Student: The target is a bacterial VapC family toxin from a type II toxin-antitoxin system: MLYIDTSVLLVYTLTQTVERERYRPTAEFFAHVASGALAAATSFYALHEVHVFALNSAPDFSVGAAYGRAALVQILSLPLQLFPLLSRVERRRHAARFASLRDSSDLPHAVAAAIHGCEAIVTYDSHFDAVSTVLPCRRPEDFLAQLPRG

The starting binder is a nanobody: QVQLQESGGGLVQAGGSLRLSCAASGRTFGPAAMGWFRQAPGKEREFVATILAILGVTYYTDSVKGRFTISRDNAKNTVYLQMNSLKPDDTAVYYCAAAKSVRNGYNLPSRYDYWGQGTQVTVSS

A model of the two together, with the target as the first chain:
């Protein structure tokens, strides 16, 4: 099972016009998630971050809210597993495994991926490179070359 | 923290063109908006152009519409300002800026959280 972080979800749903080179492999990756060829998950942390990004990226609140709702509908239409919020105990217990993360907002994603047994984090965020020895970090395109045909 | 570095300024004759670049480092998702402001000697810093992360929506001040084009490449964390048909009145220090939110507007310096050091553009007659 692959954990999909916020950066990949944003390319898929909201930022494709400024991320054109990334959008093509991201769209193909999600086509394989939709078909069941790739088993994938995300978390309520990622959904929240997508929604907040949409609200912050439009000067009119109602326009930003509409973009955010549309993005979440698109994500929730995929056959993704959705991991719940972490308890305070889970966050504290596992934080040391990912102490090399420079951005504390990345920690819940890494911990959620690890405790639910994900085999990799799929991300465009190079900050996750710092923890690749604990949990592999890959780009969407890395899985397209390795897909079995059938 | 986002750090911004401009390049591409210089001296050019009226009617000429320049392309400014602004490389951003830091945050993963990038800012909600990246844009350009300019300040001529003795004047207040004024809005030139901005581009939003969603849909690539752009805004320009009236005096540059049709001559300047803003674009953004989040994969390279870079924003560009293509300046064509330059006039002496375009002479200024050009600043790259980034905003975490545009909810309260996009065309005032106070709405931008991060600033570059500026690059000089001089248009001779």
């Amino acid at each position: 099972m692959l954990y999909i972080d916020t950066s990949v979800l944003l390319v898929y749903t909201l930022t494709q016009t400024v991320e054109r080179e990334r959008y093509r492999p991201t769209a193909e990756f999600f086509a394989h998630v939709a078909s069941g060829a790739l088993a994938a998950a995300t978390s309520f942390y990622a959904l929240h971050e997508v929604h907040v990004f949409a609200l912050n990226s439009a000067p009119d609140f109602s326009v930003g809210a509409a973009y955010g709702r549309a993005a979440l509908v698109q994500i929730l239409s995929l056959p993704l597993q959705l991991f719940p919020l972490l308890s305070r105990v889970e966050r504290r217990r596992h934080a040391a495994r990912f102490a090399s993360l420079r951005d504390s907002s990345d920690l819940p994603h890494a911990v959620a991926a690890a405790i639910h047994g994900c085999e990799a984090i799929v991300t465009y965020d190079s900050h996750f490179d710092a923890v690749s020895t604990v949990l592999p970090c890959r780009r969407p395109e890395d899985f397209l070359a390795q897909l079995p045909r059938g | 923290q986002v750090q911004l570095q401009e390049s591409g300024g210089g001296l050019v004759q009226a009617g000429g063109s320049l392309r400014l670049s602004c490389a951003a480092s830091g945050r993963t998702f990038g800012p909600a908006a990246m844009g350009w402001f300019r300040q001529a000697p003795g004047k207040e810093r004024e809005f030139v152009a901005t581009i939003l992360a969603i849909l690539g929506v752009t805004y320009y001040t009236d005096s540059v519409k049709g001559r300047f084009t803003i674009s953004r490449d989040n994969a390279k964390n870079t924003v560009y300002l293509q300046m064509n048909s330059l006039k002496p009145d375009d002479t200024a220090v050009y600043y790259c800026a980034a905003a975490k939110s545009v909810r309260n507007g996009y065309n005032l310096p106070s709405r931008y959280d991060y600033w570059g050091q500026g690059t000089q553009v001089t248009v001779s007659s």

Where do they meet?

Tutor: Numbering each chain sequentially, binder F29 in CDR1 rests against target T6, S7, L10 and F53. In CDR2, binder A53 meets target F53, and binder I54 meets target L14, A54, S57 and Y67. CDR3 follows the target from L55 to P59. All structures and binding effects here come from prediction, not laboratory measurement.

Student: Is the first variant, L55→G with V102→P, worse at binding than its parent, the best design so far?

Tutor: Yes, it is predicted to be worse. Binder L55 touches target Y67, and binder V102 forms a backbone hydrogen bond with target N56; the variant has no reliable placement. Glycine removes a side chain and proline a backbone NH, so either could be responsible.

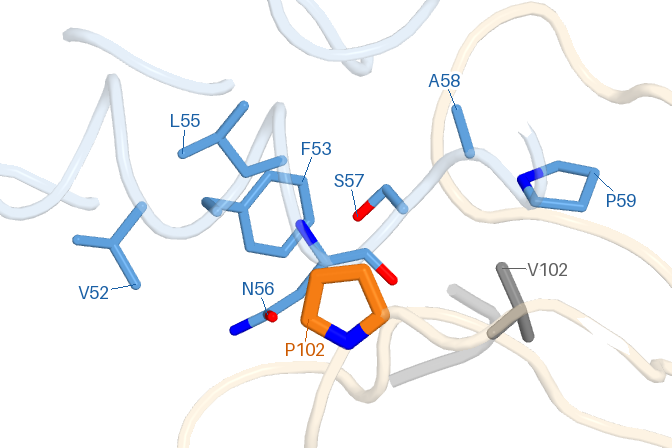
V102→P overlaid on the parent's pose near target N56 and S57, with the old side chain gray, the new orange and target residues blue. Dashes in these pictures mark polar contacts in a single prediction; some don't hold up in repeat predictions, and the text doesn't count them.

Student: Quick check on F29→W: gain, loss, or wash?

Tutor: A predicted wash, so the parent stays. Tryptophan keeps target T6, S7 and L10 but loses F53, while target D125 trades contact with binder T28 for a salt bridge with binder R27. These changes may cancel.

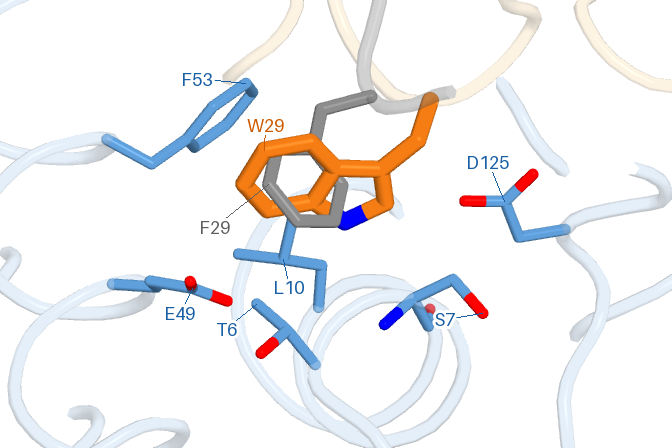
F29→W beside target T6, S7, L10 and F53.

Student: Is F29→H with R103→F a stronger binder?

Tutor: No, it is modelled as weaker, with no dependable pose. Histidine puts a more polar ring where target L10 and F53 lie, and phenylalanine replaces an arginine that leans on target L55. Their effects cannot be separated.

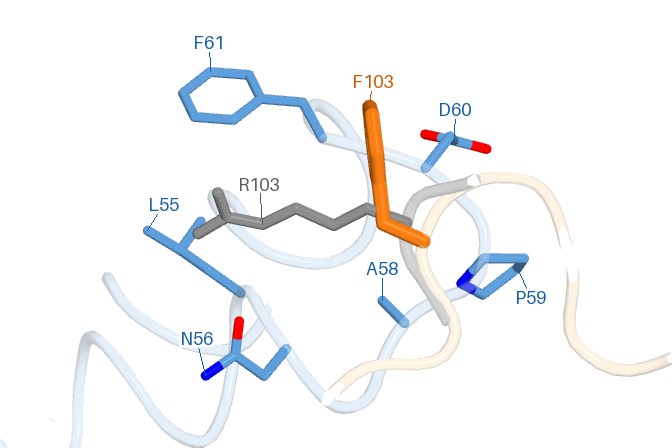
R103→F near target L55, N56 and F61.

Student: Is L52→Y with L55→F worse than the parent?

Tutor: Yes, worse in the prediction. Binder L52 only grazes target V18, S57 and P59, while binder L55 lies on target Y67. Two aromatic rings may crowd this area, though the variant's position is too uncertain to tell.

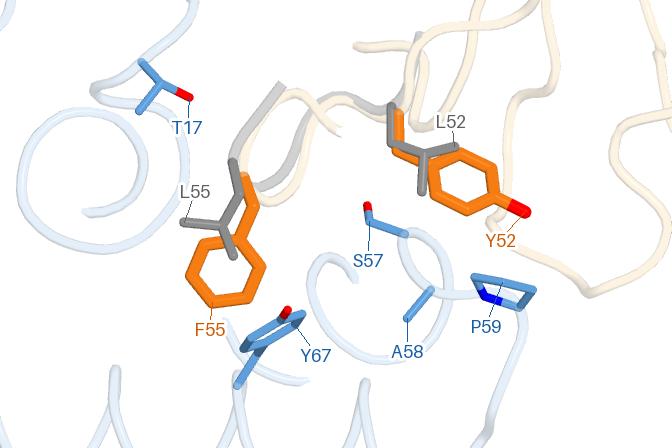
L52→Y and L55→F overlaid on the parent's pose near target T17, P59 and Y67.

Student: S101→K: gain, loss, or wash?

Tutor: A computed loss. The small serine sits against target N56, and the lysine variant finds no convincing pose. A long, charged chain may fit poorly there.

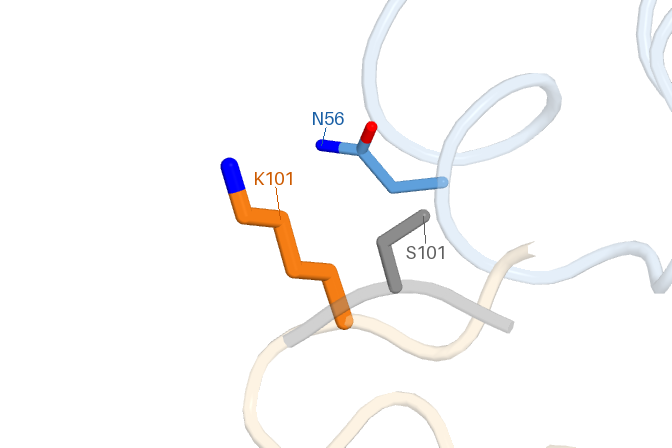
S101→K beside target N56.

Student: Does R103→K bind more strongly?

Tutor: No, it is expected to be weaker. Arginine contacts target L55, whereas the lysine variant cannot be placed reliably. Both are positive, so charge alone seems insufficient.

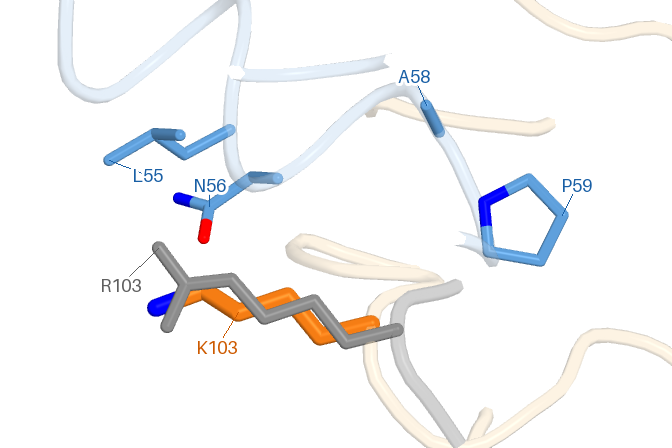
R103→K near target L55 and N56.

Student: Is D113→N worse than the parent?

Tutor: No, it is predicted to be better and becomes the parent. This CDR3 substitution removes a negative charge, but neither residue touches the target consistently, so contacts do not explain the gain.

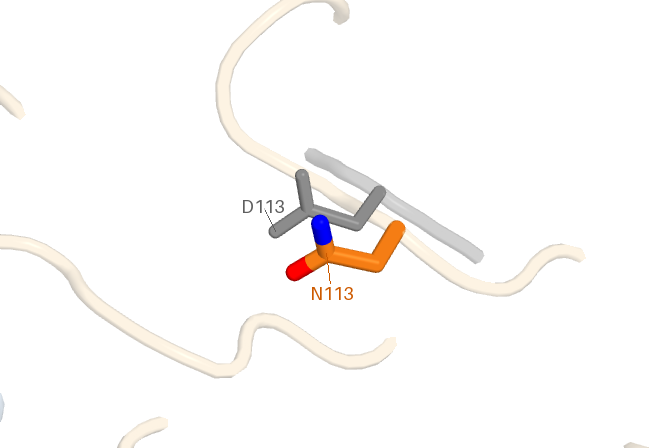
D113→N, with no target residue close enough to draw.

Student: For the next step, R103→Q: gain, loss, or wash?

Tutor: A predicted loss. In this parent, binder R103 hydrogen-bonds to target N56. Glutamine instead rests on target L55 and bonds to its backbone, apparently a poor trade.

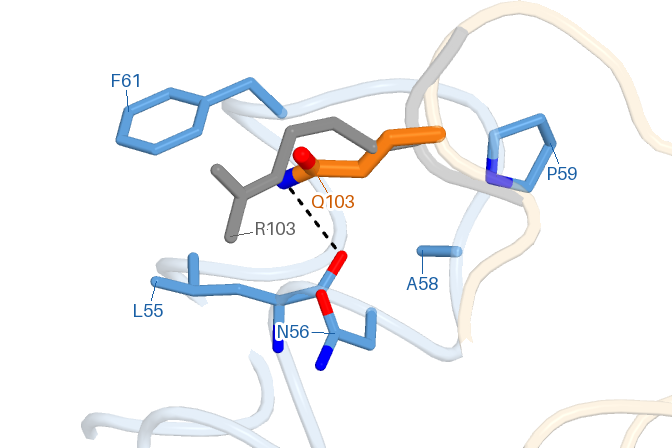
R103→Q near target L55, N56 and P59.

Student: Is R103→W a stronger binder?

Tutor: No, it is modelled as far weaker. The bond to target N56 gives way to an uncertain pose. Alongside lysine and glutamine, this suggests the position needs arginine's reach and hydrogen-bonding guanidinium group.

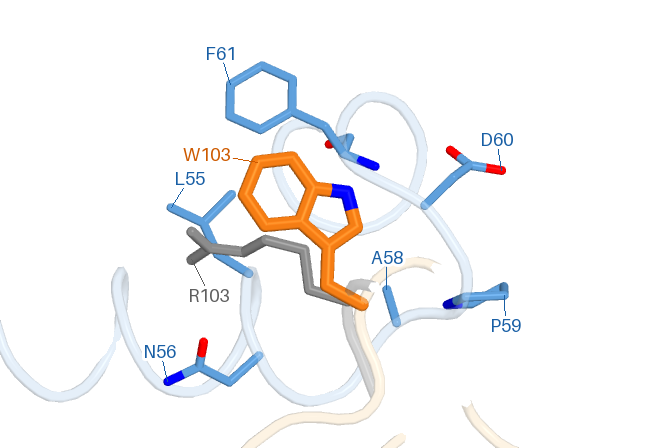
R103→W near target N56, D60 and F61.

Student: Is G30→R worse than the parent?

Tutor: No, predicted binding improves, and it is carried forward. Glycine hardly reaches target F53; arginine lies against it and forms a salt bridge with target E19. Those additions probably outweigh repulsion from nearby target R22.

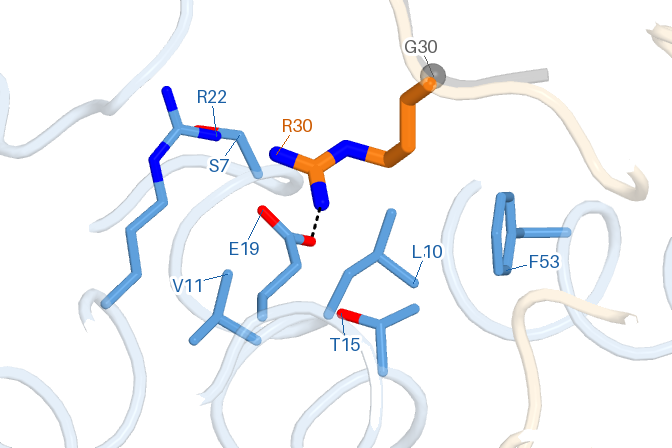
G30→R among target E19, R22 and F53.

Student: A53→Q: gain, loss, or wash?

Tutor: A large predicted loss. Alanine's methyl group sits against target F53, and the glutamine variant has no trustworthy placement. The space probably cannot take a longer, polar chain.

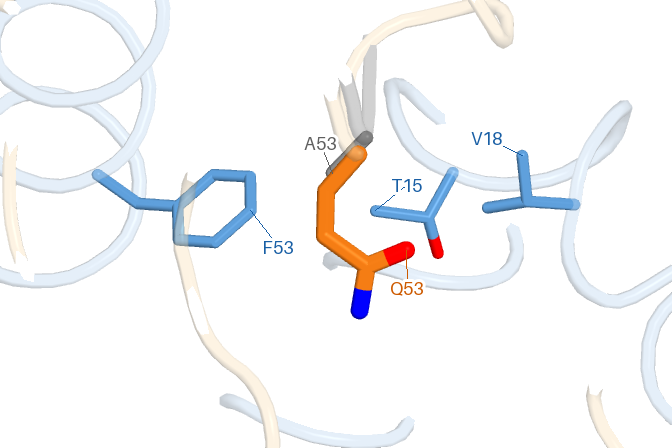
A53→Q beside target T15, V18 and F53.

Student: Is P31→L a stronger binder?

Tutor: Yes, it is computed to be stronger and joins the parent. Proline makes no lasting contact, and leucine merely brushes target F53. However, binder R27 gains salt bridges with target D106 and D125, and binder F29 gains target S7, while binder R30 leaves target E19, R22 and F53. Removing proline may let CDR1 settle differently.

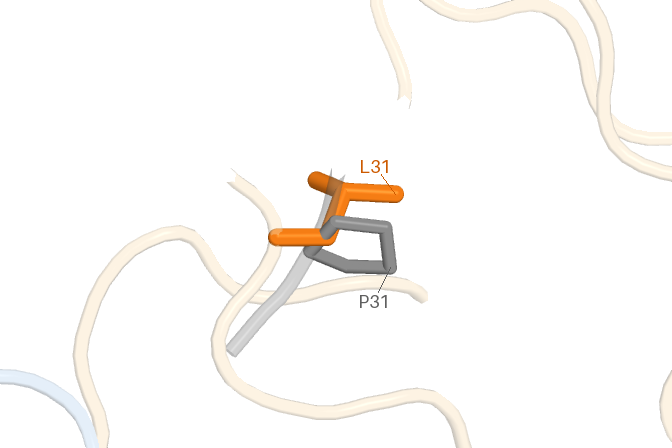
P31→L, with no target residue near enough to show.

Student: Is L55→M with S101→W worse than the parent?

Tutor: Yes, predicted to be far worse. Methionine keeps target Y67 and adds backbone hydrogen bonds to target L14 and T17. Tryptophan still touches target N56 but loses serine's hydrogen bond to it. Binder I54 also loses target F53, and binder V102 loses target A58. Given the lysine result, bulk at binder 101 is a suspect, but this step cannot isolate it.

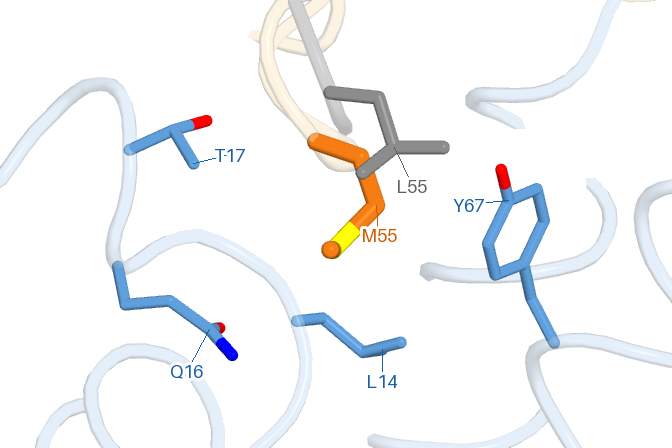
L55→M near target L14, T17 and Y67.

Student: A53→P: gain, loss, or wash?

Tutor: A large computed loss. Alanine now only skims target L14, T15, V18 and F53; proline presses on target F53 and S57. Binder F29 loses target S7 and D125, and binder R30 switches from target E49 to E19, near the like-charged target R22. The rigid ring may disturb how neighbouring CDR1 sits.

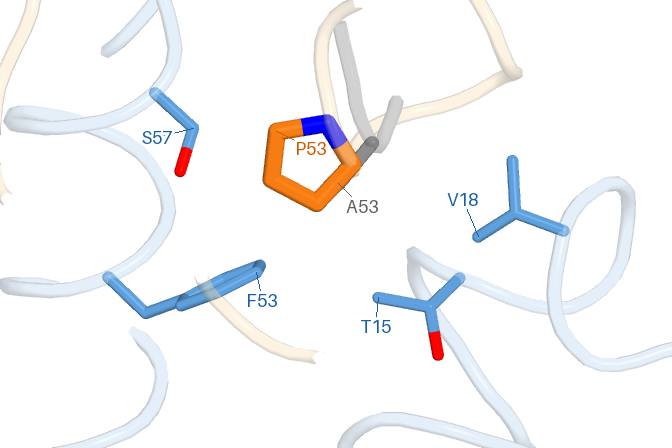
A53→P beside target F53 and S57.

Student: Does A53→G bind more strongly?

Tutor: No, it is predicted to be weaker. Glycine skims the same residues, and binder L55 gains a backbone bond with target L14, but binder I54 loses target F53. Glycine may loosen the loop, whereas alanine is small and holds its shape better.

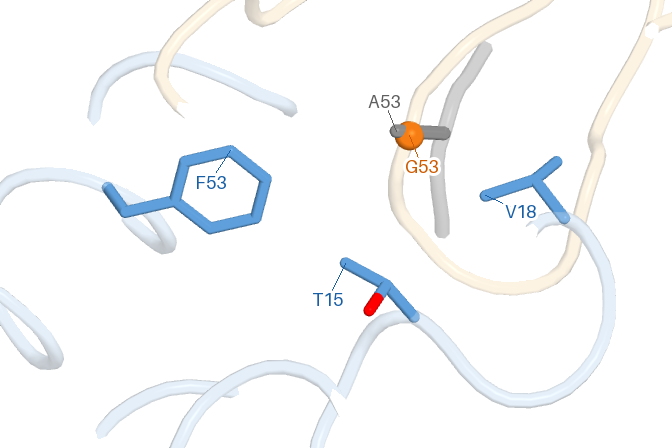
A53→G near target T15, V18 and F53.

Student: Is F29→L with G56→A worse than the parent?

Tutor: No, it is modelled as better, and both substitutions are kept. Phenylalanine contacts target S7, L10 and D125; leucine lies instead against target E19, R22 and Y124, while binder R30 gains target T6. Binder A56 lightly touches target V18 as well as the T17 that glycine grazes. CDR1 changes more, but neither substitution can take sole credit.

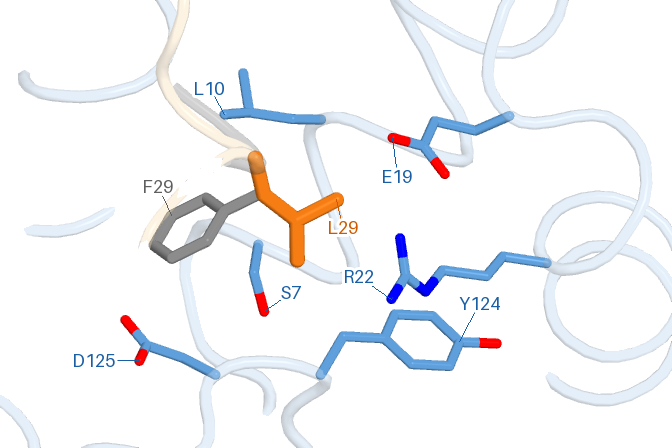
F29→L among target S7, L10, E19, R22 and Y124.

Student: Y59→W: gain, loss, or wash?

Tutor: A predicted loss. Binder Y59 rests on target P59, a common pairing of aromatic and proline rings. Tryptophan keeps no consistent contact, perhaps because its larger ring cannot sit the same way.

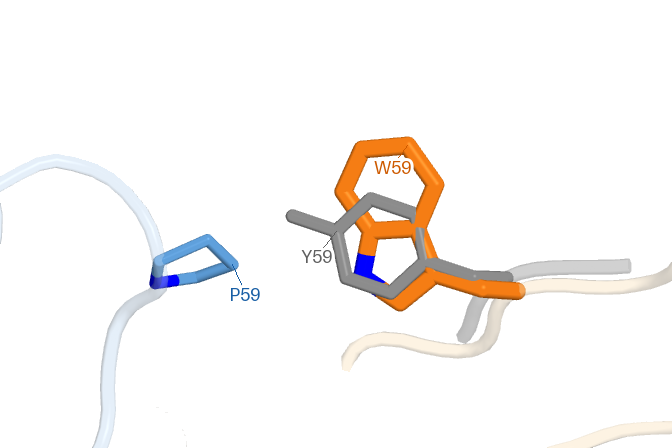
Y59→W near target P59.

Student: Which design comes out best?

Tutor: The one carrying F29→L, G30→R, P31→L, G56→A and D113→N. It is predicted to bind far better than the start, with a confidently modelled interface: QVQLQESGGGLVQAGGSLRLSCAASGRTLRLAAMGWFRQAPGKEREFVATILAILAVTYYTDSVKGRFTISRDNAKNTVYLQMNSLKPDDTAVYYCAAAKSVRNGYNLPSRYNYWGQGTQVTVSS

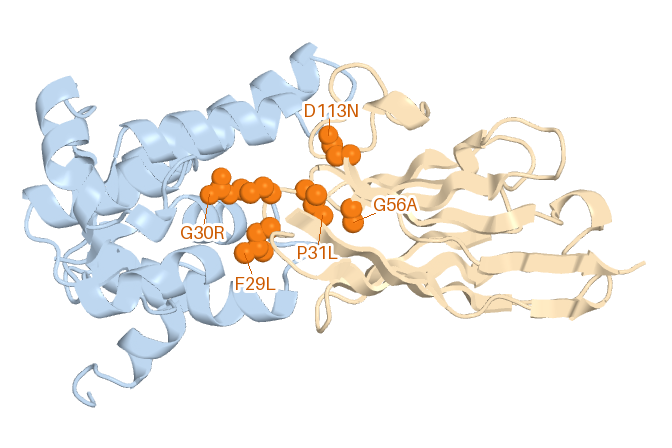
The final complex, with the target pale blue, the binder pale orange and side chains that differ from the start as orange spheres.

Student: What does this target want from a binder?

Tutor: The predictions favor CDR1 arginines facing acidic residues: binder R27 with target D106 and D125, and binder R30 with target E49. They also favor leucine over proline at binder 31, binder L29 and A56 as a pair, and binder N113 for reasons the contacts leave open.

In CDR2 they favor a small alanine at binder 53 and hydrophobic packing nearby: binder I54 on target L14, F53 and Y67, binder L55 on target Y67, and binder Y59 on target P59. In CDR3, binder S101, R103 and the V102 backbone all hydrogen-bond to target N56. The binder's framework R72, N74 and A75 cover target V18 to E21, though no step tests them.

The predictions argue against glutamine, proline or glycine at binder 53, bulky residues at 101, replacing arginine at 103, paired aromatics at 52 and 55, and tryptophan at 59.